Student: The target is the serine/threonine-protein kinase ULK2, and its sequence is: MEVVGDFEYSKRDLVGHGAFAVVFRGRHRQKTDWEVAIKSINKKNLSKSQILLGKEIKILKELQHENIVALYDVQELPNSVFLVMEYCNGGDLADYLQAKGTLSEDTIRVFLHQIAAAMWILHSKGIIRRDLKPQNILLSYANHRKSTGSDIRIKIGVIYVKCE
The starting binder, the first parent sequence, is: MTEEEEIERKIDELEDEFWEVFPEIIEDITSINNKELTREVYDVFQLFWRASEEENEEELEEALRILREIFRRVLEEARREEQ
Structures and binding effects alike are computed, the effects judged from how a structure prediction model scores each interface, and none of it is measured. The first mutant is Tyr42→Lys, in the middle of the binder's helix 2. How does the substitution fare?

Tutor: A predicted loss, so the parent sequence stays. Tyr42 lies against the target's Leu103, Ile108 and Leu112. The model can't place Lys42 with confidence, so its contacts are unknown. A likely reason is that a charged side chain suits these greasy neighbors poorly.

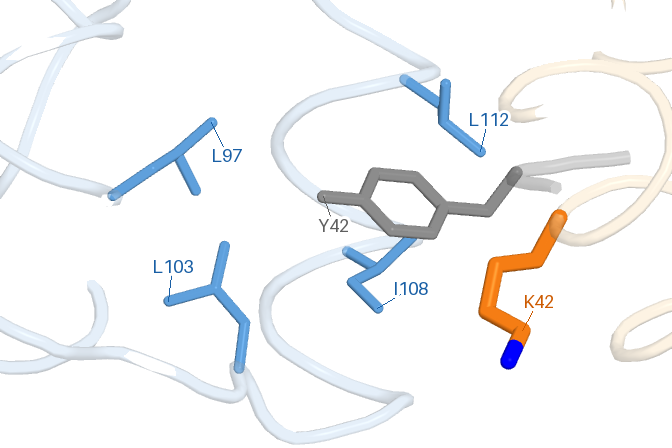
Close-up of Tyr42→Lys, with the old side chain in gray, the new one in orange and the target's Leu97, Leu103, Ile108 and Leu112 in blue. These views use one predicted model apiece and draw its polar contacts as dashes; the description keeps to bonds found in a majority of the models.

Student: What about Tyr42→Trp at the same position?

Tutor: This substitution is predicted to be helpful, and Trp42 joins the parent sequence. It keeps Tyr's three contacts and adds the target's Leu97 and Phe111. Trp's larger aromatic surface probably covers more of this hydrophobic patch. Elsewhere, the binder's Trp49 loses its contact with the target's Ile137, which evidently doesn't cancel the gain.

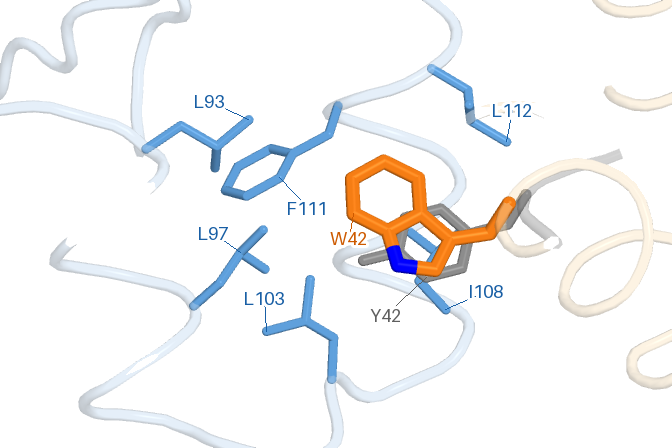
Close-up of Tyr42→Trp, with the target's Leu93, Leu97, Leu103, Ile108, Phe111 and Leu112.

Student: The next mutant is Trp42→Tyr/Trp49→Ile. Trp49 sits two turns further along helix 2, against the target's Lys133 and Pro134. What happens?

Tutor: Predicted affinity decreases, and the parent sequence is unchanged. Tyr42 touches only the target's Leu103 and Ile108, while Ile49 keeps Pro134 but not Lys133. Both new side chains are smaller, so lost contact area may explain the result. Tyr42 has already proved weaker than Trp42 in the predictions, but the share due to Ile49 can't be separated.

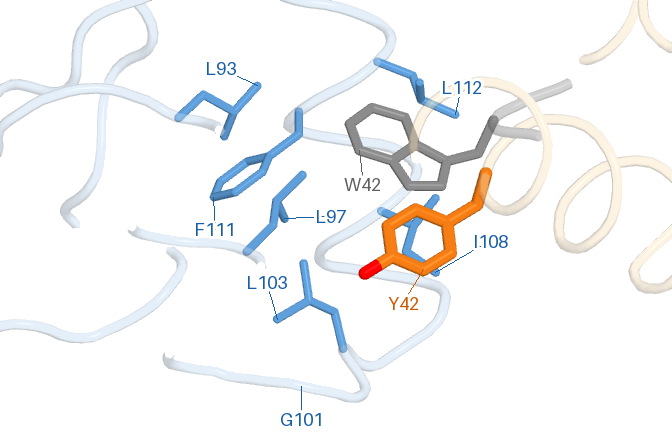
Close-up of Trp42→Tyr from the double mutant, with the target's Leu93, Leu97, Gly101, Leu103, Ile108, Phe111 and Leu112.

Student: Lys35→Arg is near the start of helix 2, where Lys35 rests against the target's Glu105. Does swapping one positive charge for another matter?

Tutor: It is predicted to be harmless, with no real change, so Lys35 stays in the parent sequence. Arg35 remains against Glu105 and now forms a salt bridge with it. The charge is the same as before, which may be why the modelled bond brings no visible benefit.

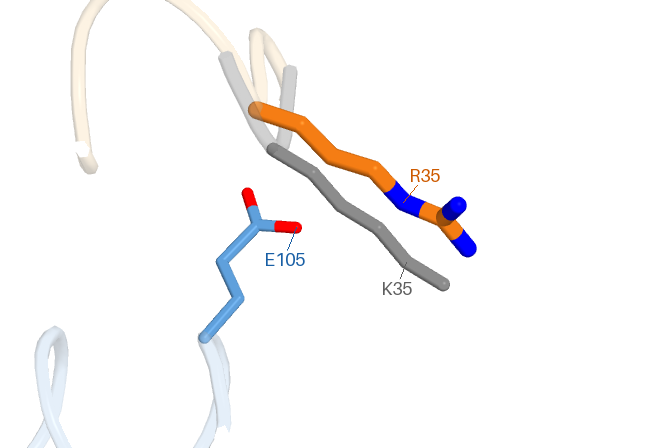
Close-up of Lys35→Arg, with the target's Glu105.

Student: Now Trp49→Met, on its own. It replaces a bulky aromatic with a slimmer, flexible side chain. Is that a cost?

Tutor: No, it is a predicted gain, and Met49 enters the parent sequence. The contacts don't really say why: Met49 touches the same target residues as Trp49 did, Lys133 and Pro134. Nearby, the binder's Glu53 now packs against Lys133, while its Glu24 loses contact with the target's Trp120.

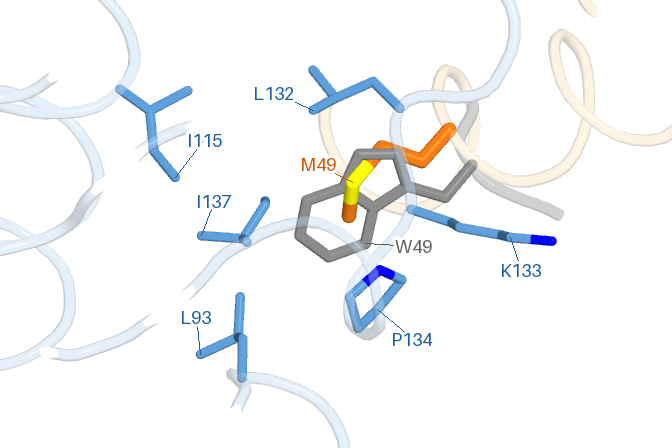
Close-up of Trp49→Met, with the target's Leu93, Ile115, Leu132, Lys133, Pro134 and Ile137.

Student: Further along helix 2, Ser52 only grazes the target's Arg130. What does Ser52→Tyr do?

Tutor: Predicted affinity holds steady, and Ser52 is kept. Yet the model does give Tyr52 new contacts: its side chain hydrogen-bonds to the backbone of the target's Arg129 and lies against Leu132. Why these earn nothing isn't clear from the structure. Added contacts don't guarantee a better prediction.

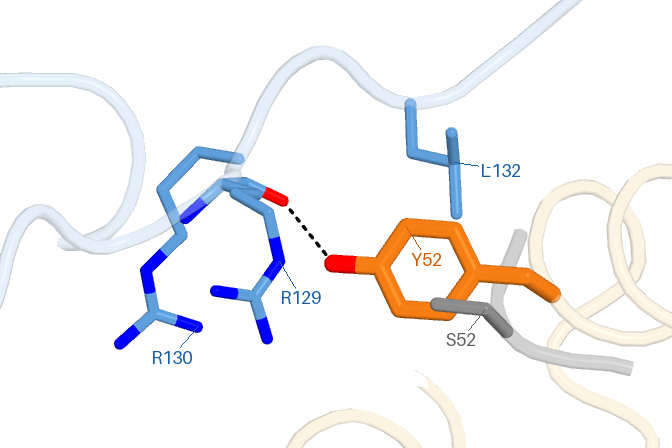
Close-up of Ser52→Tyr, with the target's Arg129, Arg130 and Leu132.

Student: The next mutant is Trp42→Gly/Glu77→Ala. Glu77 is on helix 3 and has no steady contact with the target. What is the outcome?

Tutor: A large predicted loss, so the parent sequence stands. Gly42 has no side chain and only grazes the target's Ile108 and Leu112, where Trp42 met five residues. Ala77 touches nothing, as Glu77 did. The emptied patch is the likelier cause, though the pair doesn't prove it. Some contacts elsewhere go too, including the salt bridge from the binder's Asp12 to the target's Arg130.

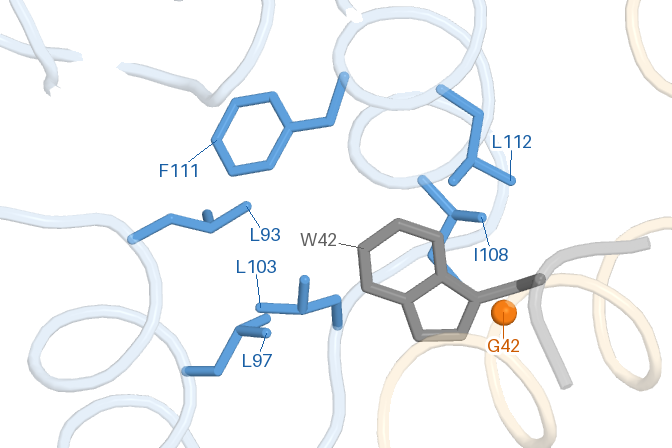
Close-up of Trp42→Gly from the double mutant, with the target's Leu93, Leu97, Leu103, Ile108, Phe111 and Leu112.

Student: Turning to helix 1, the mutant is Glu20→Arg/Ile26→Leu. Glu20 barely reaches the target's His123, while Ile26 is buried against Leu112, His113 and Ala116. How does it do?

Tutor: The pair is predicted to destabilize the complex, and neither substitution is kept. Arg20 has no steady contact with the target. Leu26 keeps Leu112 and Ala116 but loses His113. Leu and Ile are equally greasy, so the difference may lie in their shape. This mutant alone can't say which substitution matters.

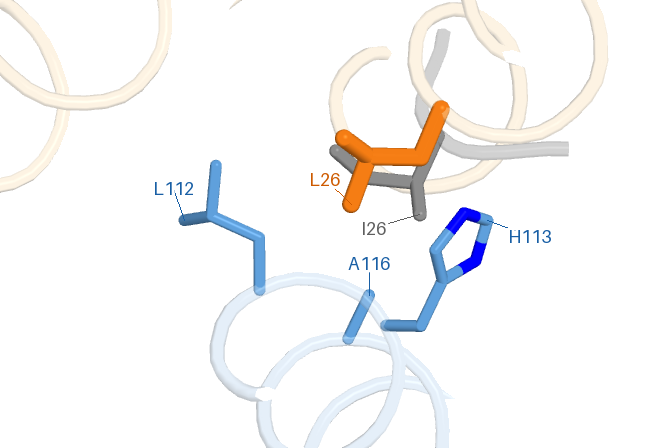
Close-up of Ile26→Leu from the double mutant, with the target's Leu112, His113 and Ala116.

Student: Glu53→Gln, late in helix 2, removes the negative charge that pairs with the target's Lys133. Does binding suffer?

Tutor: Apparently not: the substitution is predicted to be neutral, and Glu53 remains in the parent sequence. Gln53 gives up the salt bridge but still lies against Lys133. That remaining contact may be enough, and this charge pair seems to carry little weight in the prediction.

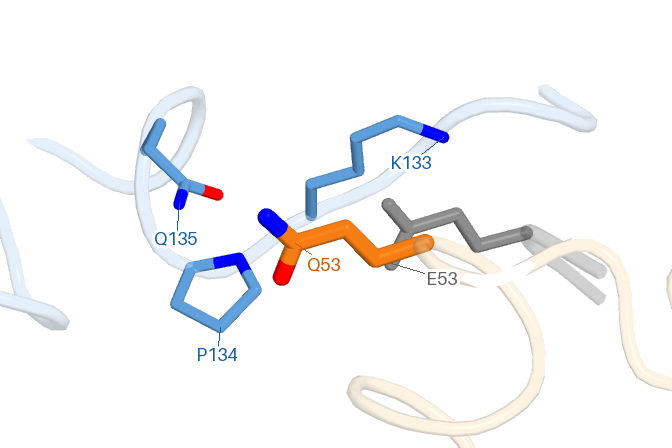
Close-up of Glu53→Gln, with the target's Lys133, Pro134 and Gln135.

Student: Next is Glu20→Leu/Trp42→Met. Met is hydrophobic and flexible. Can it stand in for Trp42?

Tutor: The double mutant shows a large predicted loss, so the parent sequence is retained. Met42 reaches only the target's Leu97 and Ile108, missing Leu103, Phe111 and Leu112. Leu20 finds no steady contact. Met's narrower side chain probably fills the patch less well than Trp, but Leu20 may contribute to the damage.

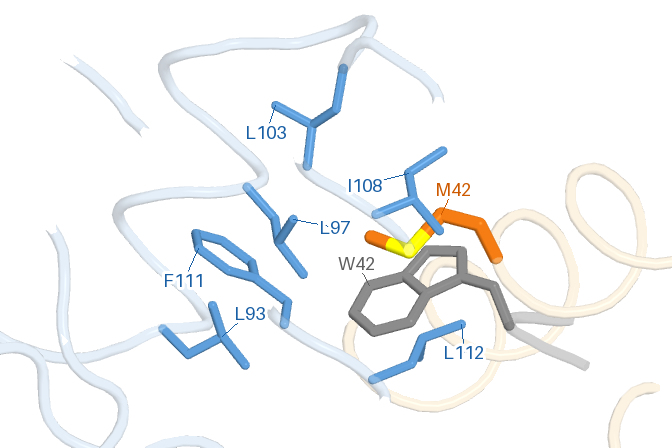
Close-up of Trp42→Met from the double mutant, with the target's Leu93, Leu97, Leu103, Ile108, Phe111 and Leu112.

Student: Ile26→Leu returns, this time alone. Does it matter without a change at position 20?

Tutor: It does: predicted affinity decreases, and Ile26 stays. Leu26 again loses the target's His113, and the binder's Phe22 also loses Ala116. So this substitution is enough by itself to cause a loss, while any effect of Arg20 in the earlier pair remains open.

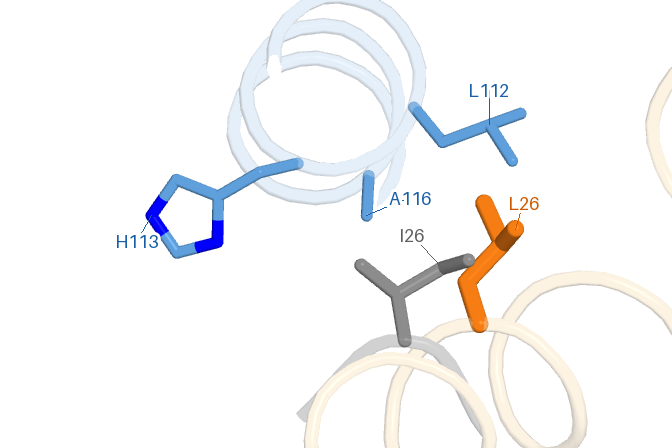
Close-up of Ile26→Leu made alone, with the target's Leu112, His113 and Ala116.

Student: The mutant Trp19→Asn/Met49→Ser puts small polar side chains at two contact positions. On helix 1, Trp19 lies against the target's Met119, His123 and Leu132. What is the result?

Tutor: A predicted loss, leaving the parent sequence as it was. Asn19 keeps Met119 and gains a side-chain hydrogen bond to the backbone of the target's Arg129, but loses His123 and Leu132. Ser49 still touches Lys133 and Pro134. Less hydrophobic surface at both positions may be the reason, and the two effects can't be divided.

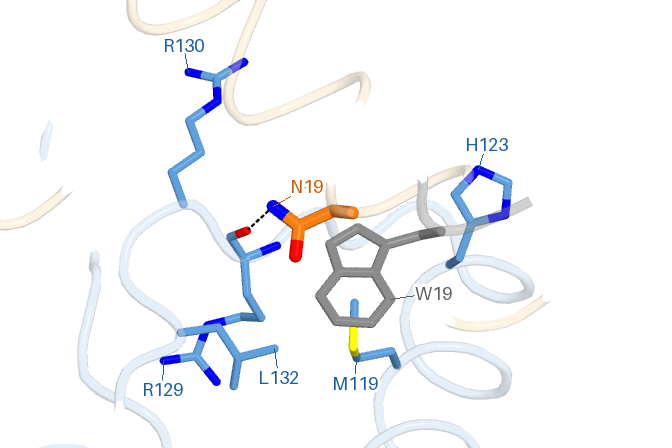
Close-up of Trp19→Asn from the double mutant, with the target's Met119, His123, Arg129, Arg130 and Leu132.

Student: Val41→Ala/Trp42→Tyr trims two neighbors on helix 2. Val41 rests on the target's Leu112. What then?

Tutor: The complex is predicted to be destabilized, so both substitutions are dropped. Ala41 barely reaches Leu112, and Tyr42 lacks the contacts with Leu97 and Phe111. Both changes shrink the hydrophobic surface. The step from Tyr42 to Trp42 was a gain earlier, so Tyr42 probably accounts for part of this, but Ala41 is untested alone.

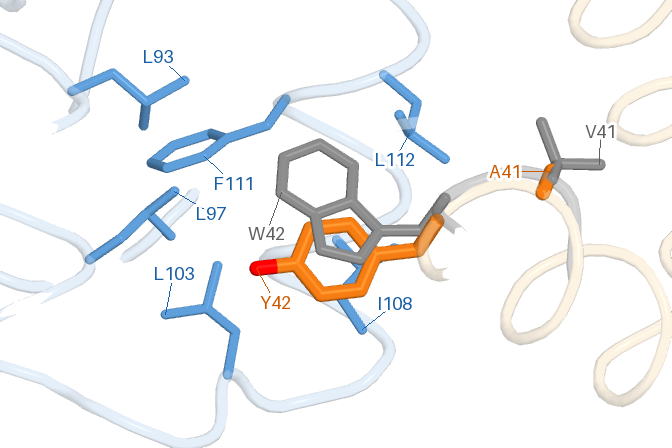
Close-up of Val41→Ala/Trp42→Tyr, with the target's Leu93, Leu97, Leu103, Ile108, Phe111 and Leu112.

Student: Glu8→Phe/Asn34→Ser changes two places at the margins. Glu8, on helix 1, has no steady contact, and Asn34, in the loop before helix 2, only grazes the target's Glu105 and Arg109. Any effect?

Tutor: None to speak of, so the parent sequence carries on. Phe8 finds no steady contact either, and Ser34 grazes the same two residues. With so little altered at the interface, a flat prediction is unsurprising.

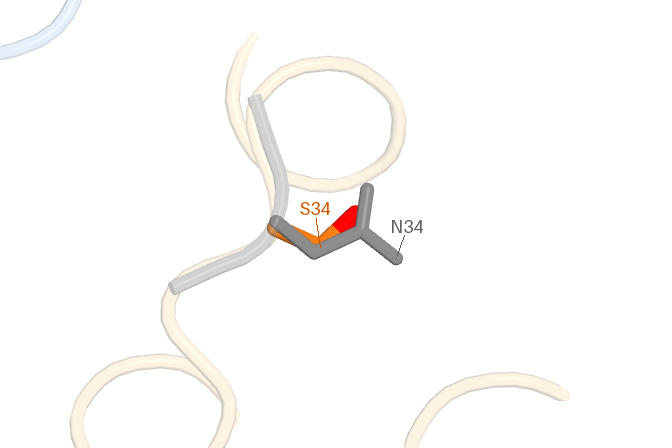
Close-up of Asn34→Ser from the double mutant, with no target residue close enough to be drawn.

Student: Asp16→Val is on helix 1, where Asp16 lightly touches the target's His123 and Ile128. Does losing the charge count?

Tutor: It is predicted to be harmless, and Asp16 is kept. Val16 still grazes Ile128 but not His123, and the binder's Glu15 now lies against the target's Arg130. Asp16 had only slight contact to lose, which may explain the lack of change.

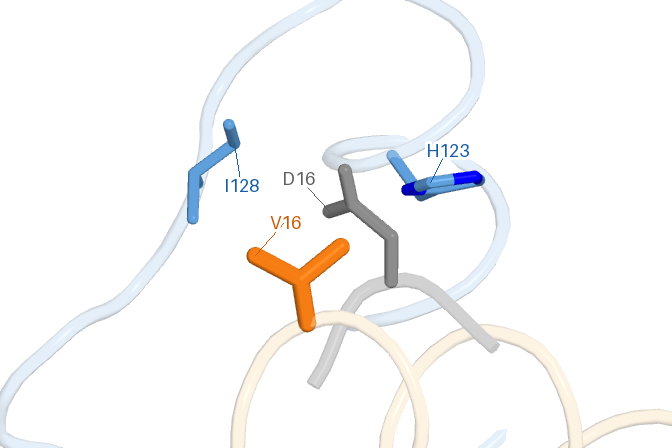
Close-up of Asp16→Val, with the target's His123 and Ile128.

Student: Trp19→Tyr/Trp42→Gly alters both large aromatics. Tyr19 at least remains aromatic. Where does that leave binding?

Tutor: With a predicted loss, and with both Trp residues still in the parent sequence. Tyr19 keeps the target's Met119 and His123 but trades Leu132 for Ile128. Gly42 again only grazes Ile108 and Leu112. The missing side chain at 42 is a likely contributor, and the part played by Tyr19 is unknown.

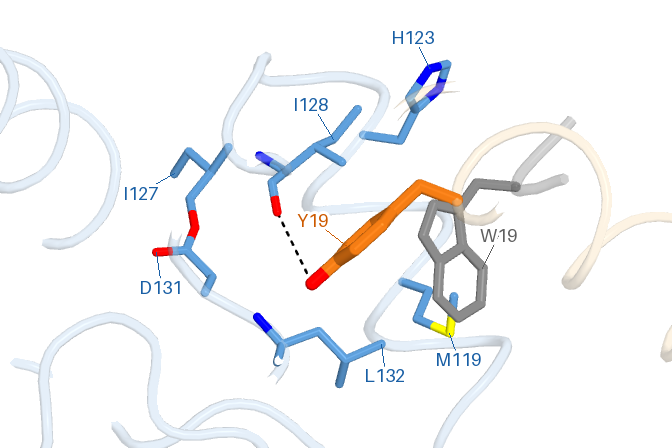
Close-up of Trp19→Tyr from the double mutant, with the target's Met119, His123, Ile127, Ile128, Asp131 and Leu132.

Student: Glu20→Gly/Gln46→Met comes next. Gln46, one turn after Trp42, has no steady contact. Does the pair help?

Tutor: Yes, this pair is predicted to stabilize the complex, and both substitutions join the parent sequence. Met46 now touches the target's Leu97, a sensible match of hydrophobic side chains. Gly20 still only grazes His123, but nearby Asp16 gains hydrogen bonds to His123 from both its backbone and its side chain. The credit can't be split between the two.

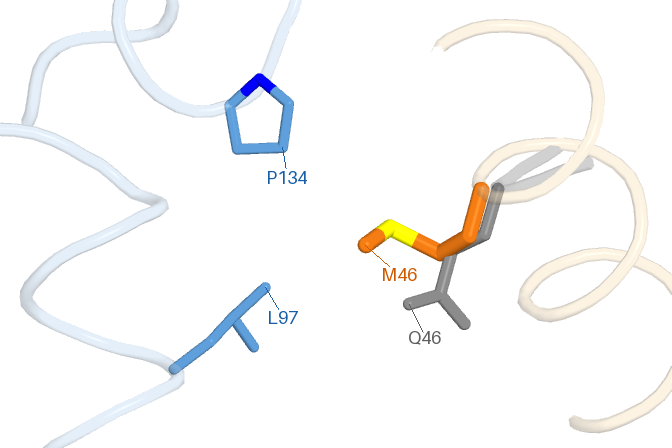
Close-up of Gln46→Met from the double mutant, with the target's Leu97 and Pro134.

Student: Lys35→Glu reverses the charge facing the target's Glu105. Is that harmful?

Tutor: Surprisingly, predicted affinity is unchanged, and Lys35 stays. Glu35 sits close to Glu105 with the same charge, which should be unfavorable. The binder's Glu15 gains a side-chain hydrogen bond to the backbone of the target's Arg130, which might compensate, but the contacts don't settle it.

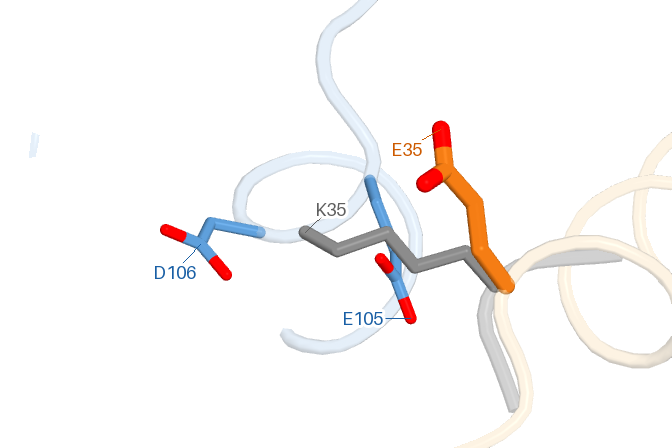
Close-up of Lys35→Glu, with the target's Glu105 and Asp106.

Student: Which sequence is the best overall, then?

Tutor: The parent sequence as it now stands, with Tyr42→Trp, Trp49→Met, Glu20→Gly and Gln46→Met, is a large predicted gain over the start: MTEEEEIERKIDELEDEFWGVFPEIIEDITSINNKELTREVWDVFMLFMRASEEENEEELEEALRILREIFRRVLEEARREEQ

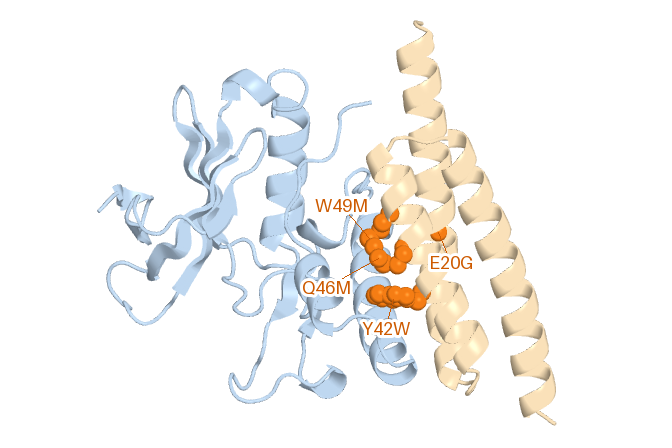
The whole final complex, with the target in pale blue, the binder in pale orange and the side chains that differ from the start as orange spheres.

Student: What does this target want from a binder?

Tutor: The predictions favor a broad hydrophobic face with a large aromatic at its center. Position 42 is the clearest case: Trp, set among the target's Leu97, Leu103, Ile108, Phe111 and Leu112, outdoes Tyr, and every mutant that replaces it loses. Avoid Lys there, and be wary of Gly and Met, though those two were only tried in pairs.

Position 26 favors Ile over Leu, against Leu112, His113 and Ala116. Position 49 favors Met over Trp near Lys133 and Pro134; Ile and Ser appear only in losing pairs. Keeping Trp19 and Val41 is prudent, since their replacements also came only in losing pairs. Met46 looks useful beside Leu97, but its gain is shared with Gly20.

Charge at the edges seems to matter less. Lys, Arg and Glu at 35 score alike, as do Glu and Gln at 53, and Tyr52 adds contacts without benefit. Asp16 could be swapped for Val at no cost, but that was before its hydrogen bonds to His123 appeared, so it deserves a fresh test. The predictions favor filling the greasy patch first, and polishing the charged rim later.